Antibody substitutions against a DUF3471 domain-containing protein

The target is a DUF3471 domain-containing protein from the PVC group: MTAREFRNVFAAEPFRRFTIHLADGRQVPVMQQEFAMLSPSGRSLIVYQEDDSFQVIDLMLATSVEVNGRRGKKPSRMQGD

The starting antibody Fv has a heavy chain (HC) and a light chain (LC), each numbered sequentially: VH: EVQLVQSGAEVKKPGESLKISCKGSGYNFERFPMGWVRQMPGKGLEWMGIILPFVNVPRYSPSFQGQVTISADKSISTAYLQWSSLKASDTAMYYCARVGMRNAGKDFWGQGTLVTVSS VL: DIQMTQSPSSLSASVGDRVTITCRASQSIGSFFNWYQQKPGKAPKLLIYAASKLQSGVPSRFSGSGSGTDFTLTISSLQPEDFATYYCQQRRDHIYTFGQGTKVEVK

Predicted starting complex, target first:
Amino acid sequence: MTAREFRNVFAAEPFRRFTIHLADGRQVPVMQQEFAMLSPSGRSLIVYQEDDSFQVIDLMLATSVEVNGRRGKKPSRMQGD
Amino acid sequence: EVQLVQSGAEVKKPGESLKISCKGSGYNFERFPMGWVRQMPGKGLEWMGIILPFVNVPRYSPSFQGQVTISADKSISTAYLQWSSLKASDTAMYYCARVGMRNAGKDFWGQGTLVTVSS
Amino acid sequence: DIQMTQSPSSLSASVGDRVTITCRASQSIGSFFNWYQQKPGKAPKLLIYAASKLQSGVPSRFSGSGSGTDFTLTISSLQPEDFATYYCQQRRDHIYTFGQGTKVEVK
């Protein structure tokens, strides 16, 4: 997915929580806007972990973004592509 | 155990350059953000900025943007704070701190580096 | 950026007193908020994180409350080792602004 497409989801007002589905099958939830940061180039997402460490996600490896807004009760996407 | 060991005290003249260091051990250095804090003599704590060592990406408080350079060398588990041209007003204690963006209470502080800039 | 206004700037207290220090954020920061203690010549020490959570090894006489914009640190019964300067800090926006500090002095 493109950096522009991802930025639109990440910077949405109001923020809606989302899950990134990676090509290797991992799922990376972002429950609040403060728990992640785009790299300056927009090629990577830094995701902050509950133990205060962080991981770096290469957005070229992201296959989809699943948005879990307050309005939707639809099931989360169970796996990436 | 987590340790942050900062470089020793510095006495400098205005206009000189300086690079001070903070070496982390006892944890995965590159996976935790590192912050820098200034405390001028008799004054409060000032947040200067943060670095994410794995990607070497700094973010500065507005008053420090363009005034200092924050960097890291993950291969030697070390963060840096650097001035290209010191001013007398840079005289202060400088702390590094391992901090977390999820605020999970995993903060650790270095012992501080005293920088004195006088003619 | 987010400004933190801490009150009072200083106070005098006796051992056994209940001490209350407040901090106000210029905008809502939820619970992304910490309290620190600093003694002369020492690095700051984390007391309270996430507004109300007590750091390991910190005595239970320390407590924090609040969310959003208004936060309070309480020392239920001041001890001799509690004379120090206390700082609040917001943690919401990657620019972790401190309050100006509150010096707690012996009366």

Every structure and binding outcome here is a computational prediction, and none comes from an assay.

Is HC Phe54 to Glu harmful or helpful? Helpful, the prediction says. Both side chains lie in CDR-H2 against the target's own Phe54, while HC Pro33 now reaches target Tyr48 and HC Arg59 reaches target Met37. The gain may come from this resettling nearby. Glu54 enters the baseline, the best design so far.

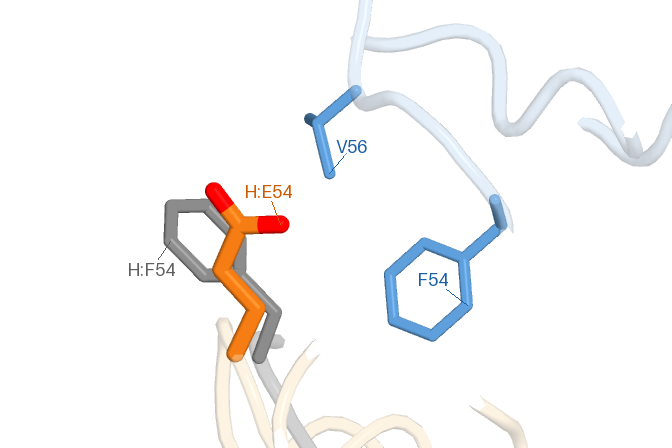
HC Phe54 to Glu beside target Phe54 and Val56, with the old side chain gray, the new one orange and target residues blue. The close-ups each come from a single predicted structure, whose polar contacts are dashed; the description keeps to bonds found in a majority of the models.

Is binding better after HC Arg102 to Thr together with LC Arg92 to Leu, or not? It is predicted to be far worse, with no reliable bound structure. In CDR-H3, Arg102 lies along target Phe35, Tyr48, Gln49 and Glu50 and hydrogen-bonds to the Tyr48 backbone. In CDR-L3, Arg92 forms a salt bridge with target Glu34. Both replacements are shorter and uncharged, and either could be responsible.

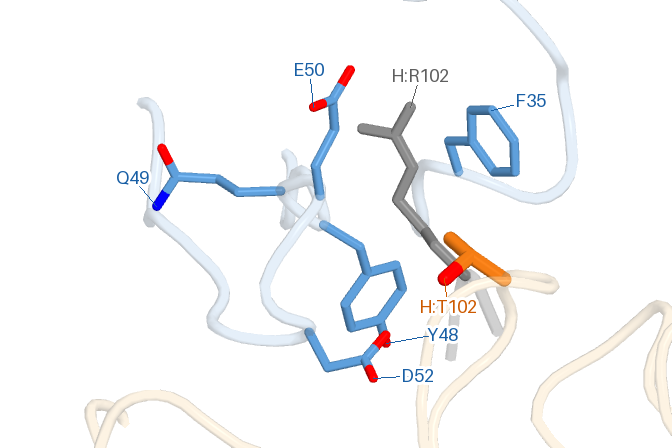
HC Arg102 to Thr, laid onto the earlier pose, with target Phe35, Tyr48, Gln49, Glu50 and Asp52.

Say whether HC Met101 to Gly raises binding. It doesn't; predicted binding falls sharply, and no dependable pose emerges. This CDR-H3 methionine rests on target Tyr48 and makes a backbone hydrogen bond to target Asp52. In this baseline, losing its side chain may leave Tyr48 too poorly covered.

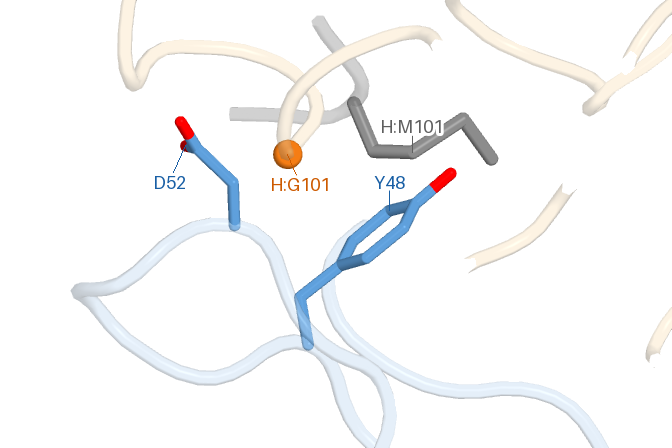
HC Met101 to Gly, with target Tyr48 and Asp52.

Does HC Ala104 to Ile harm or help? Neither, by the prediction. The CDR-H3 alanine touches target Asp51 and bonds through its backbone to Asp52. Isoleucine touches both but loses the bond, which may be an even trade. Ala104 stays.

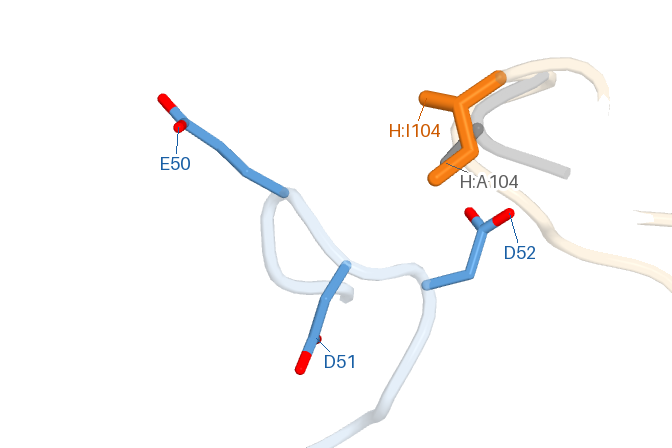
HC Ala104 to Ile, with target Glu50, Asp51 and Asp52.

After LC Arg92 to Asp, is binding better or not? It is computed to be far worse, and the antibody cannot be placed with confidence. A positive side chain paired with Glu34, on a target helix, becomes a negative one, plausibly turning attraction into repulsion.

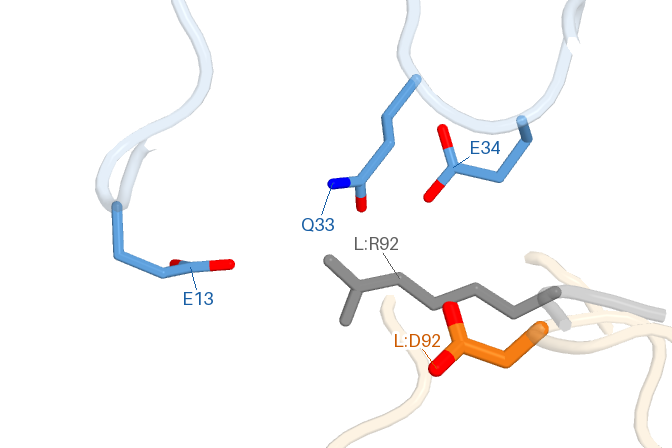
LC Arg92 to Asp, laid onto the earlier pose, with target Glu13, Gln33 and Glu34.

Say whether HC Leu52 to Gly strengthens binding. It doesn't; it greatly weakens predicted binding and leaves the pose uncertain. This CDR-H2 leucine sits against Ile46 and Phe54, hydrophobic residues on the target's strands. Glycine has no side chain to cover them, which probably explains the loss.

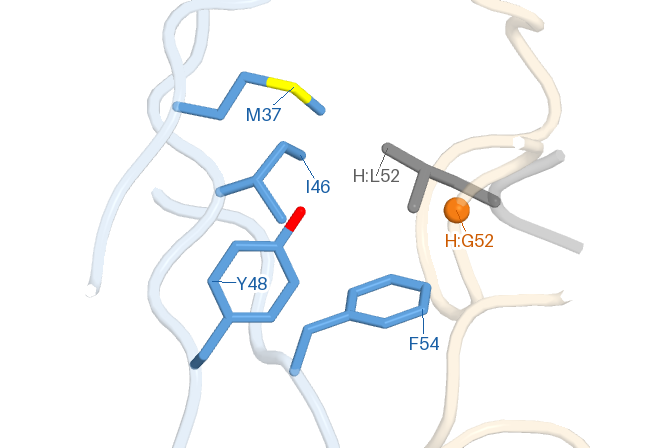
HC Leu52 to Gly, laid onto the earlier pose, with target Met37, Ile46, Tyr48 and Phe54.

Is HC Arg98 to Gly harmful or helpful? Harmful, in the model. Neither residue keeps a lasting contact with the target, so the contacts don't explain it. At the base of CDR-H3, arginine may help hold the loop in shape.

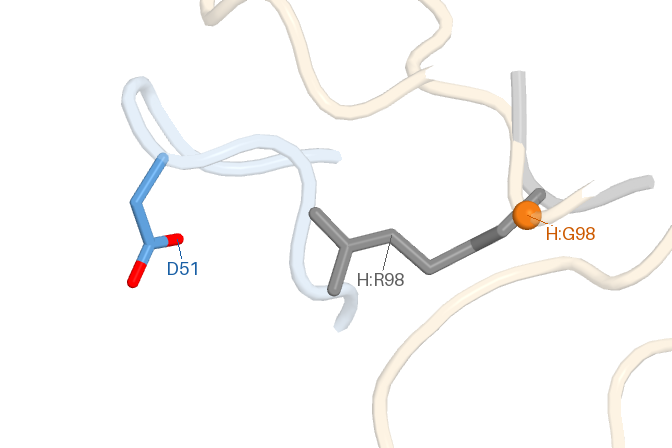
HC Arg98 to Gly, with target Asp51.

Is binding better after HC Leu52 to Phe, or not? Better, yes, as predicted here. Phenylalanine keeps leucine's contacts with target Ile46 and Phe54 and adds Met37 and Tyr48, although HC Pro33 gives up Tyr48. The broad ring seems to fill this hydrophobic patch more completely. Phe52 joins the baseline.

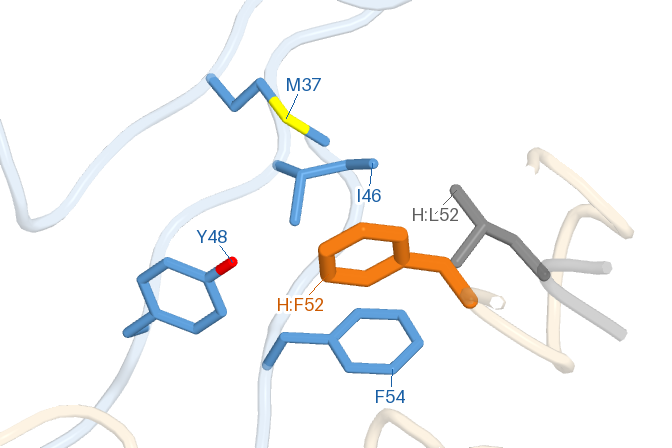
HC Leu52 to Phe, with target Met37, Ile46, Tyr48 and Phe54.

Say whether HC Val57 to Leu, combined with HC Met101 to Gly, raises binding. It does, according to the prediction. In CDR-H2, valine touches only Pro40 of a target loop, whereas leucine also reaches Ser39. Gly101 merely brushes the target, giving up methionine's packing on Tyr48 and its backbone bond to Asp52, while HC Ala104 picks up a backbone bond to Asp52.

The same glycine was very costly earlier. Perhaps Phe52, now covering Tyr48, makes methionine dispensable, or perhaps Leu57 outweighs the loss. This candidate cannot divide the credit, and both substitutions enter the baseline.

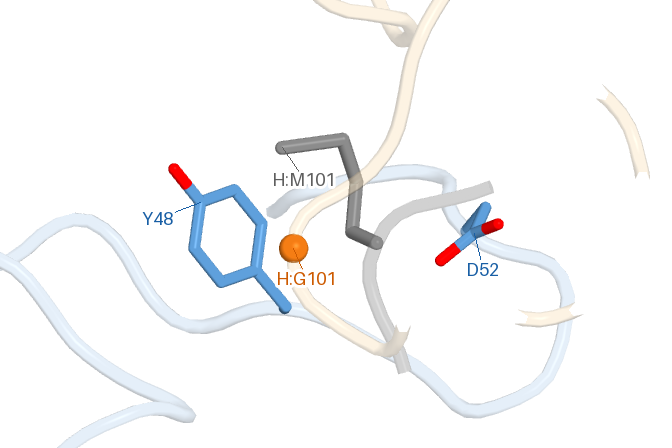
HC Met101 to Gly, with target Tyr48 and Asp52.

Are HC Phe32 to Leu and HC Leu57 to Asn, taken together, harmful or helpful? Very harmful, the model suggests. In CDR-H1, Leu32 still lies on target Asp52 and Ser53, as phenylalanine does. Polar Asn57 loses the snug contact with target Ser39 and Pro40, only grazing Pro40 and Ile46, and LC His94 loses a hydrogen bond to the target Ala36 backbone. Position 57 shows the clearer damage, but the missing ring may also matter.

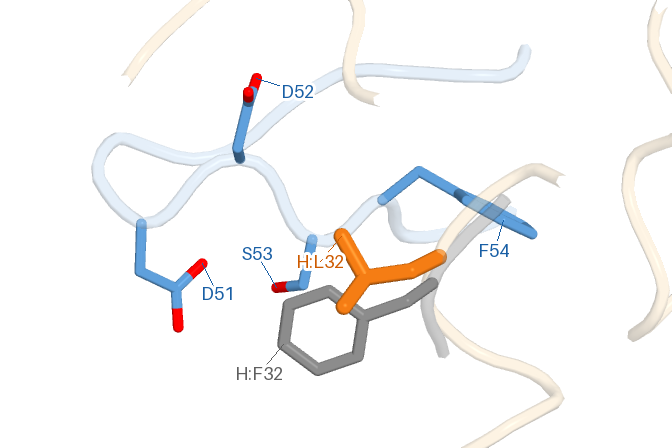
HC Phe32 to Leu, with target Asp51, Asp52, Ser53 and Phe54.

Is binding better with HC Arg59 to Met and LC His94 to Ile, or not? It is predicted to be much worse. In CDR-L3, His94 touches target Met37 and Tyr48 and hydrogen-bonds to Tyr48 and the Ala36 backbone. Isoleucine, with no polar side-chain atoms, keeps only Met37. In CDR-H2, position 59 moves from target Met37 to Pro40. The pose shifts, and HC Phe52 and Arg102 both leave Tyr48. The lost histidine bonds are a plausible cause, though neither substitution is tested alone.

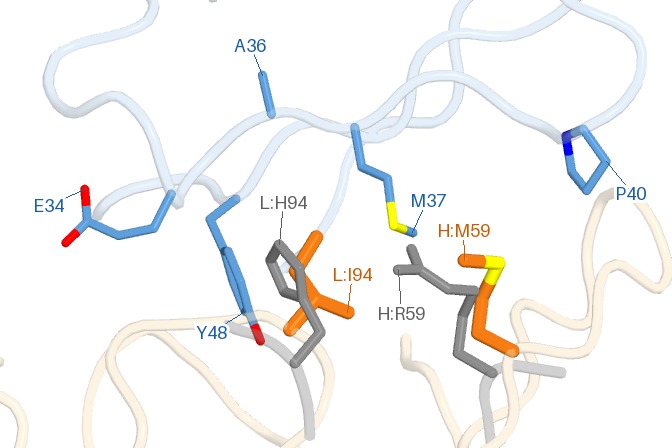
LC His94 to Ile and HC Arg59 to Met, with target Glu34, Ala36, Met37, Pro40 and Tyr48.

Say whether HC Phe32 to Glu improves binding. It doesn't; computed binding drops steeply, with no trustworthy pose. A ring resting on target Asp52 and Ser53 gives way to a negative charge, which Asp52 and neighboring Asp51 would probably repel.

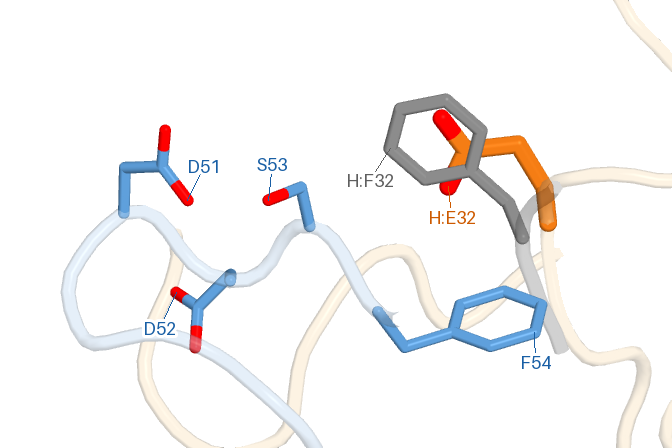
HC Phe32 to Glu, with target Asp51, Asp52, Ser53 and Phe54.

Is HC Phe32 to His, paired with HC Glu54 to Phe, harmful or helpful? Severely harmful in the prediction, which settles on no clear complex. Histidine offers a smaller, more polar ring to target Asp52 and Ser53, while Phe54 undoes an earlier gain beside target Phe54. Both may contribute.

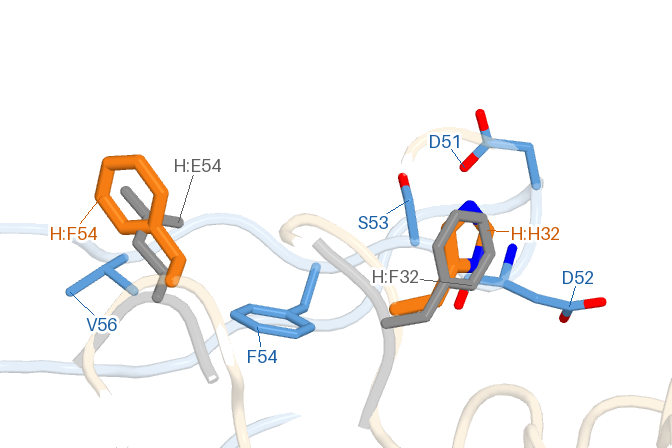
HC Phe32 to His and Glu54 to Phe, with target Asp51, Asp52, Ser53, Phe54 and Val56.

Is binding better after HC Glu30 to Ala and HC Phe32 to Tyr, or not? Not better; it is predicted to be about the same. Position 30, in CDR-H1, hardly meets target Phe54 either way. Tyrosine preserves the packing on target Asp52 and Ser53 and adds a hydrogen bond to Asp51. Keeping the six-membered ring may be what counts, since the extra bond brings no net gain in this pair. The baseline stands.

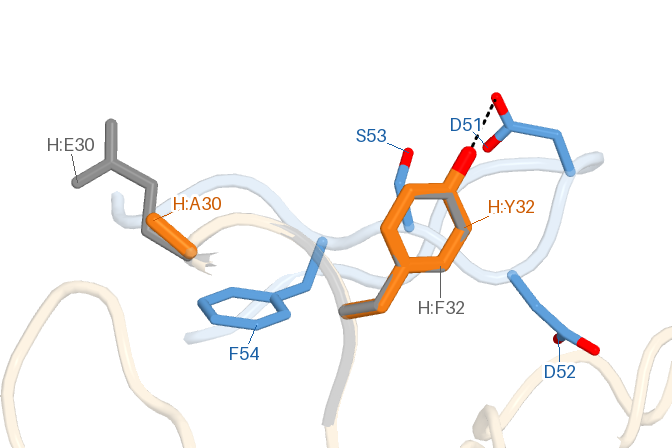
HC Phe32 to Tyr and Glu30 to Ala, with target Asp51, Asp52, Ser53 and Phe54.

Say whether HC Gly100 to His raises binding. It doesn't; it lowers predicted binding a great deal. Histidine presses on target Asp52, which this CDR-H3 glycine only skims. But hydrogen bonds disappear between HC Arg102 and target Tyr48, HC Ala104 and target Asp52, and LC His94 and target Ala36. The added bulk probably pushes the loop out of place.

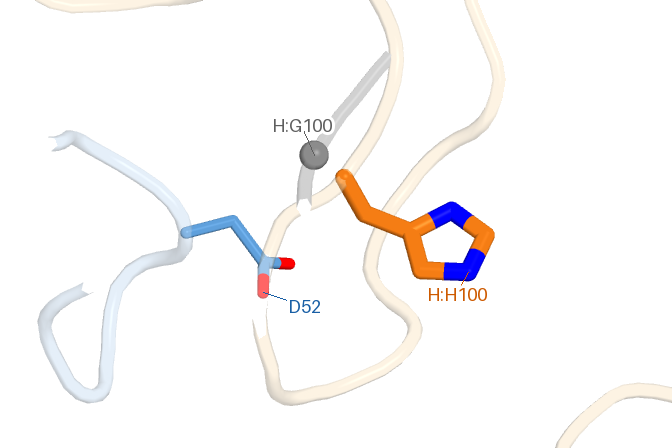
HC Gly100 to His, with target Asp52.

Does HC Phe52 to Leu harm or help? It does great harm, by the computation. Leucine touches target Met37, Ile46 and Phe54 but misses Tyr48. HC Pro33 regains Tyr48, yet HC Arg102 loses its bond to that residue's backbone and its contacts with target Gln49 and Glu50. This fits the idea that a design with Gly101 relies on the Phe52 ring.

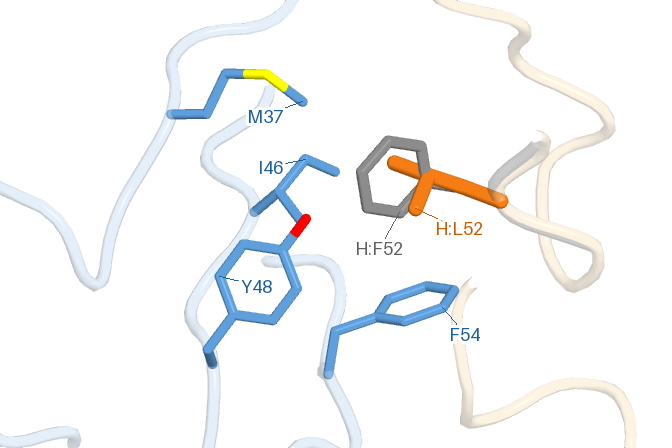
HC Phe52 to Leu, with the old binder laid onto the new pose, beside target Met37, Ile46, Tyr48 and Phe54.

On the present baseline, is binding better after LC Arg92 to Asp, or not? Again it is predicted to be far worse. The salt bridge to target Glu34 vanishes, and aspartate finds no steady partner. The pose shifts, with HC Arg102 leaving target Tyr48 and Gln49 for Glu34. The charge pair seems to help keep the whole antibody aligned.

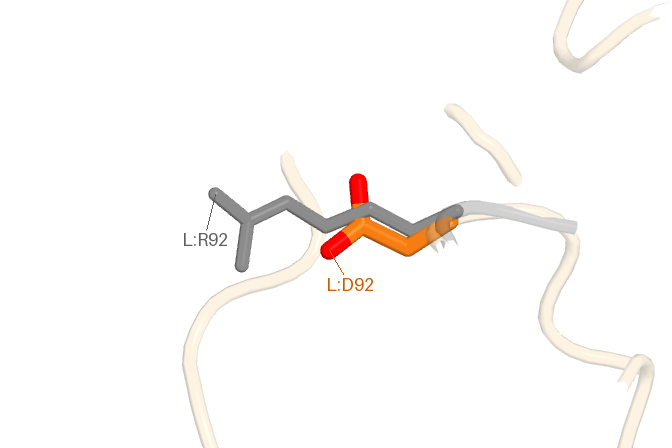
LC Arg92 to Asp, with the old binder laid onto the new pose and no target residue close enough to draw.

The best design carries HC Leu52 to Phe, Phe54 to Glu, Val57 to Leu and Met101 to Gly. It is predicted to bind far better than the start, with moderate confidence in the modelled interface.

Its sequence is: VH: EVQLVQSGAEVKKPGESLKISCKGSGYNFERFPMGWVRQMPGKGLEWMGIIFPEVNLPRYSPSFQGQVTISADKSISTAYLQWSSLKASDTAMYYCARVGGRNAGKDFWGQGTLVTVSS VL: DIQMTQSPSSLSASVGDRVTITCRASQSIGSFFNWYQQKPGKAPKLLIYAASKLQSGVPSRFSGSGSGTDFTLTISSLQPEDFATYYCQQRRDHIYTFGQGTKVEVK

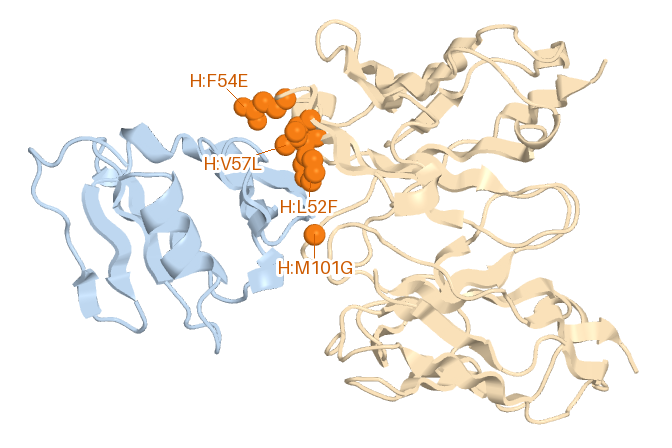
The whole final complex, with the target pale blue, the binder pale orange and side chains that differ from the start as orange spheres.

So what does this target want from a binder? The predictions favor a large aromatic side chain at HC 52, spanning target Met37, Ile46, Tyr48 and Phe54, and a positive one at LC 92, facing target Glu34. They favor Phe or Tyr at HC 32 over target Asp52 and Ser53, and Glu over Phe at HC 54. Combined substitutions give less direct support to Leu at HC 57 against target Ser39 and Pro40, and to HC Arg102 and LC His94 hydrogen-bonding around target Tyr48.

The predictions also favor keeping HC Arg98 and a glycine at HC 100, with CDR-H3 making backbone bonds to target Asp52. They argue against negative charge at HC 32 or LC 92, against shrinking HC 52, and against removing HC Met101 unless changes such as Phe52 and Leu57 accompany it.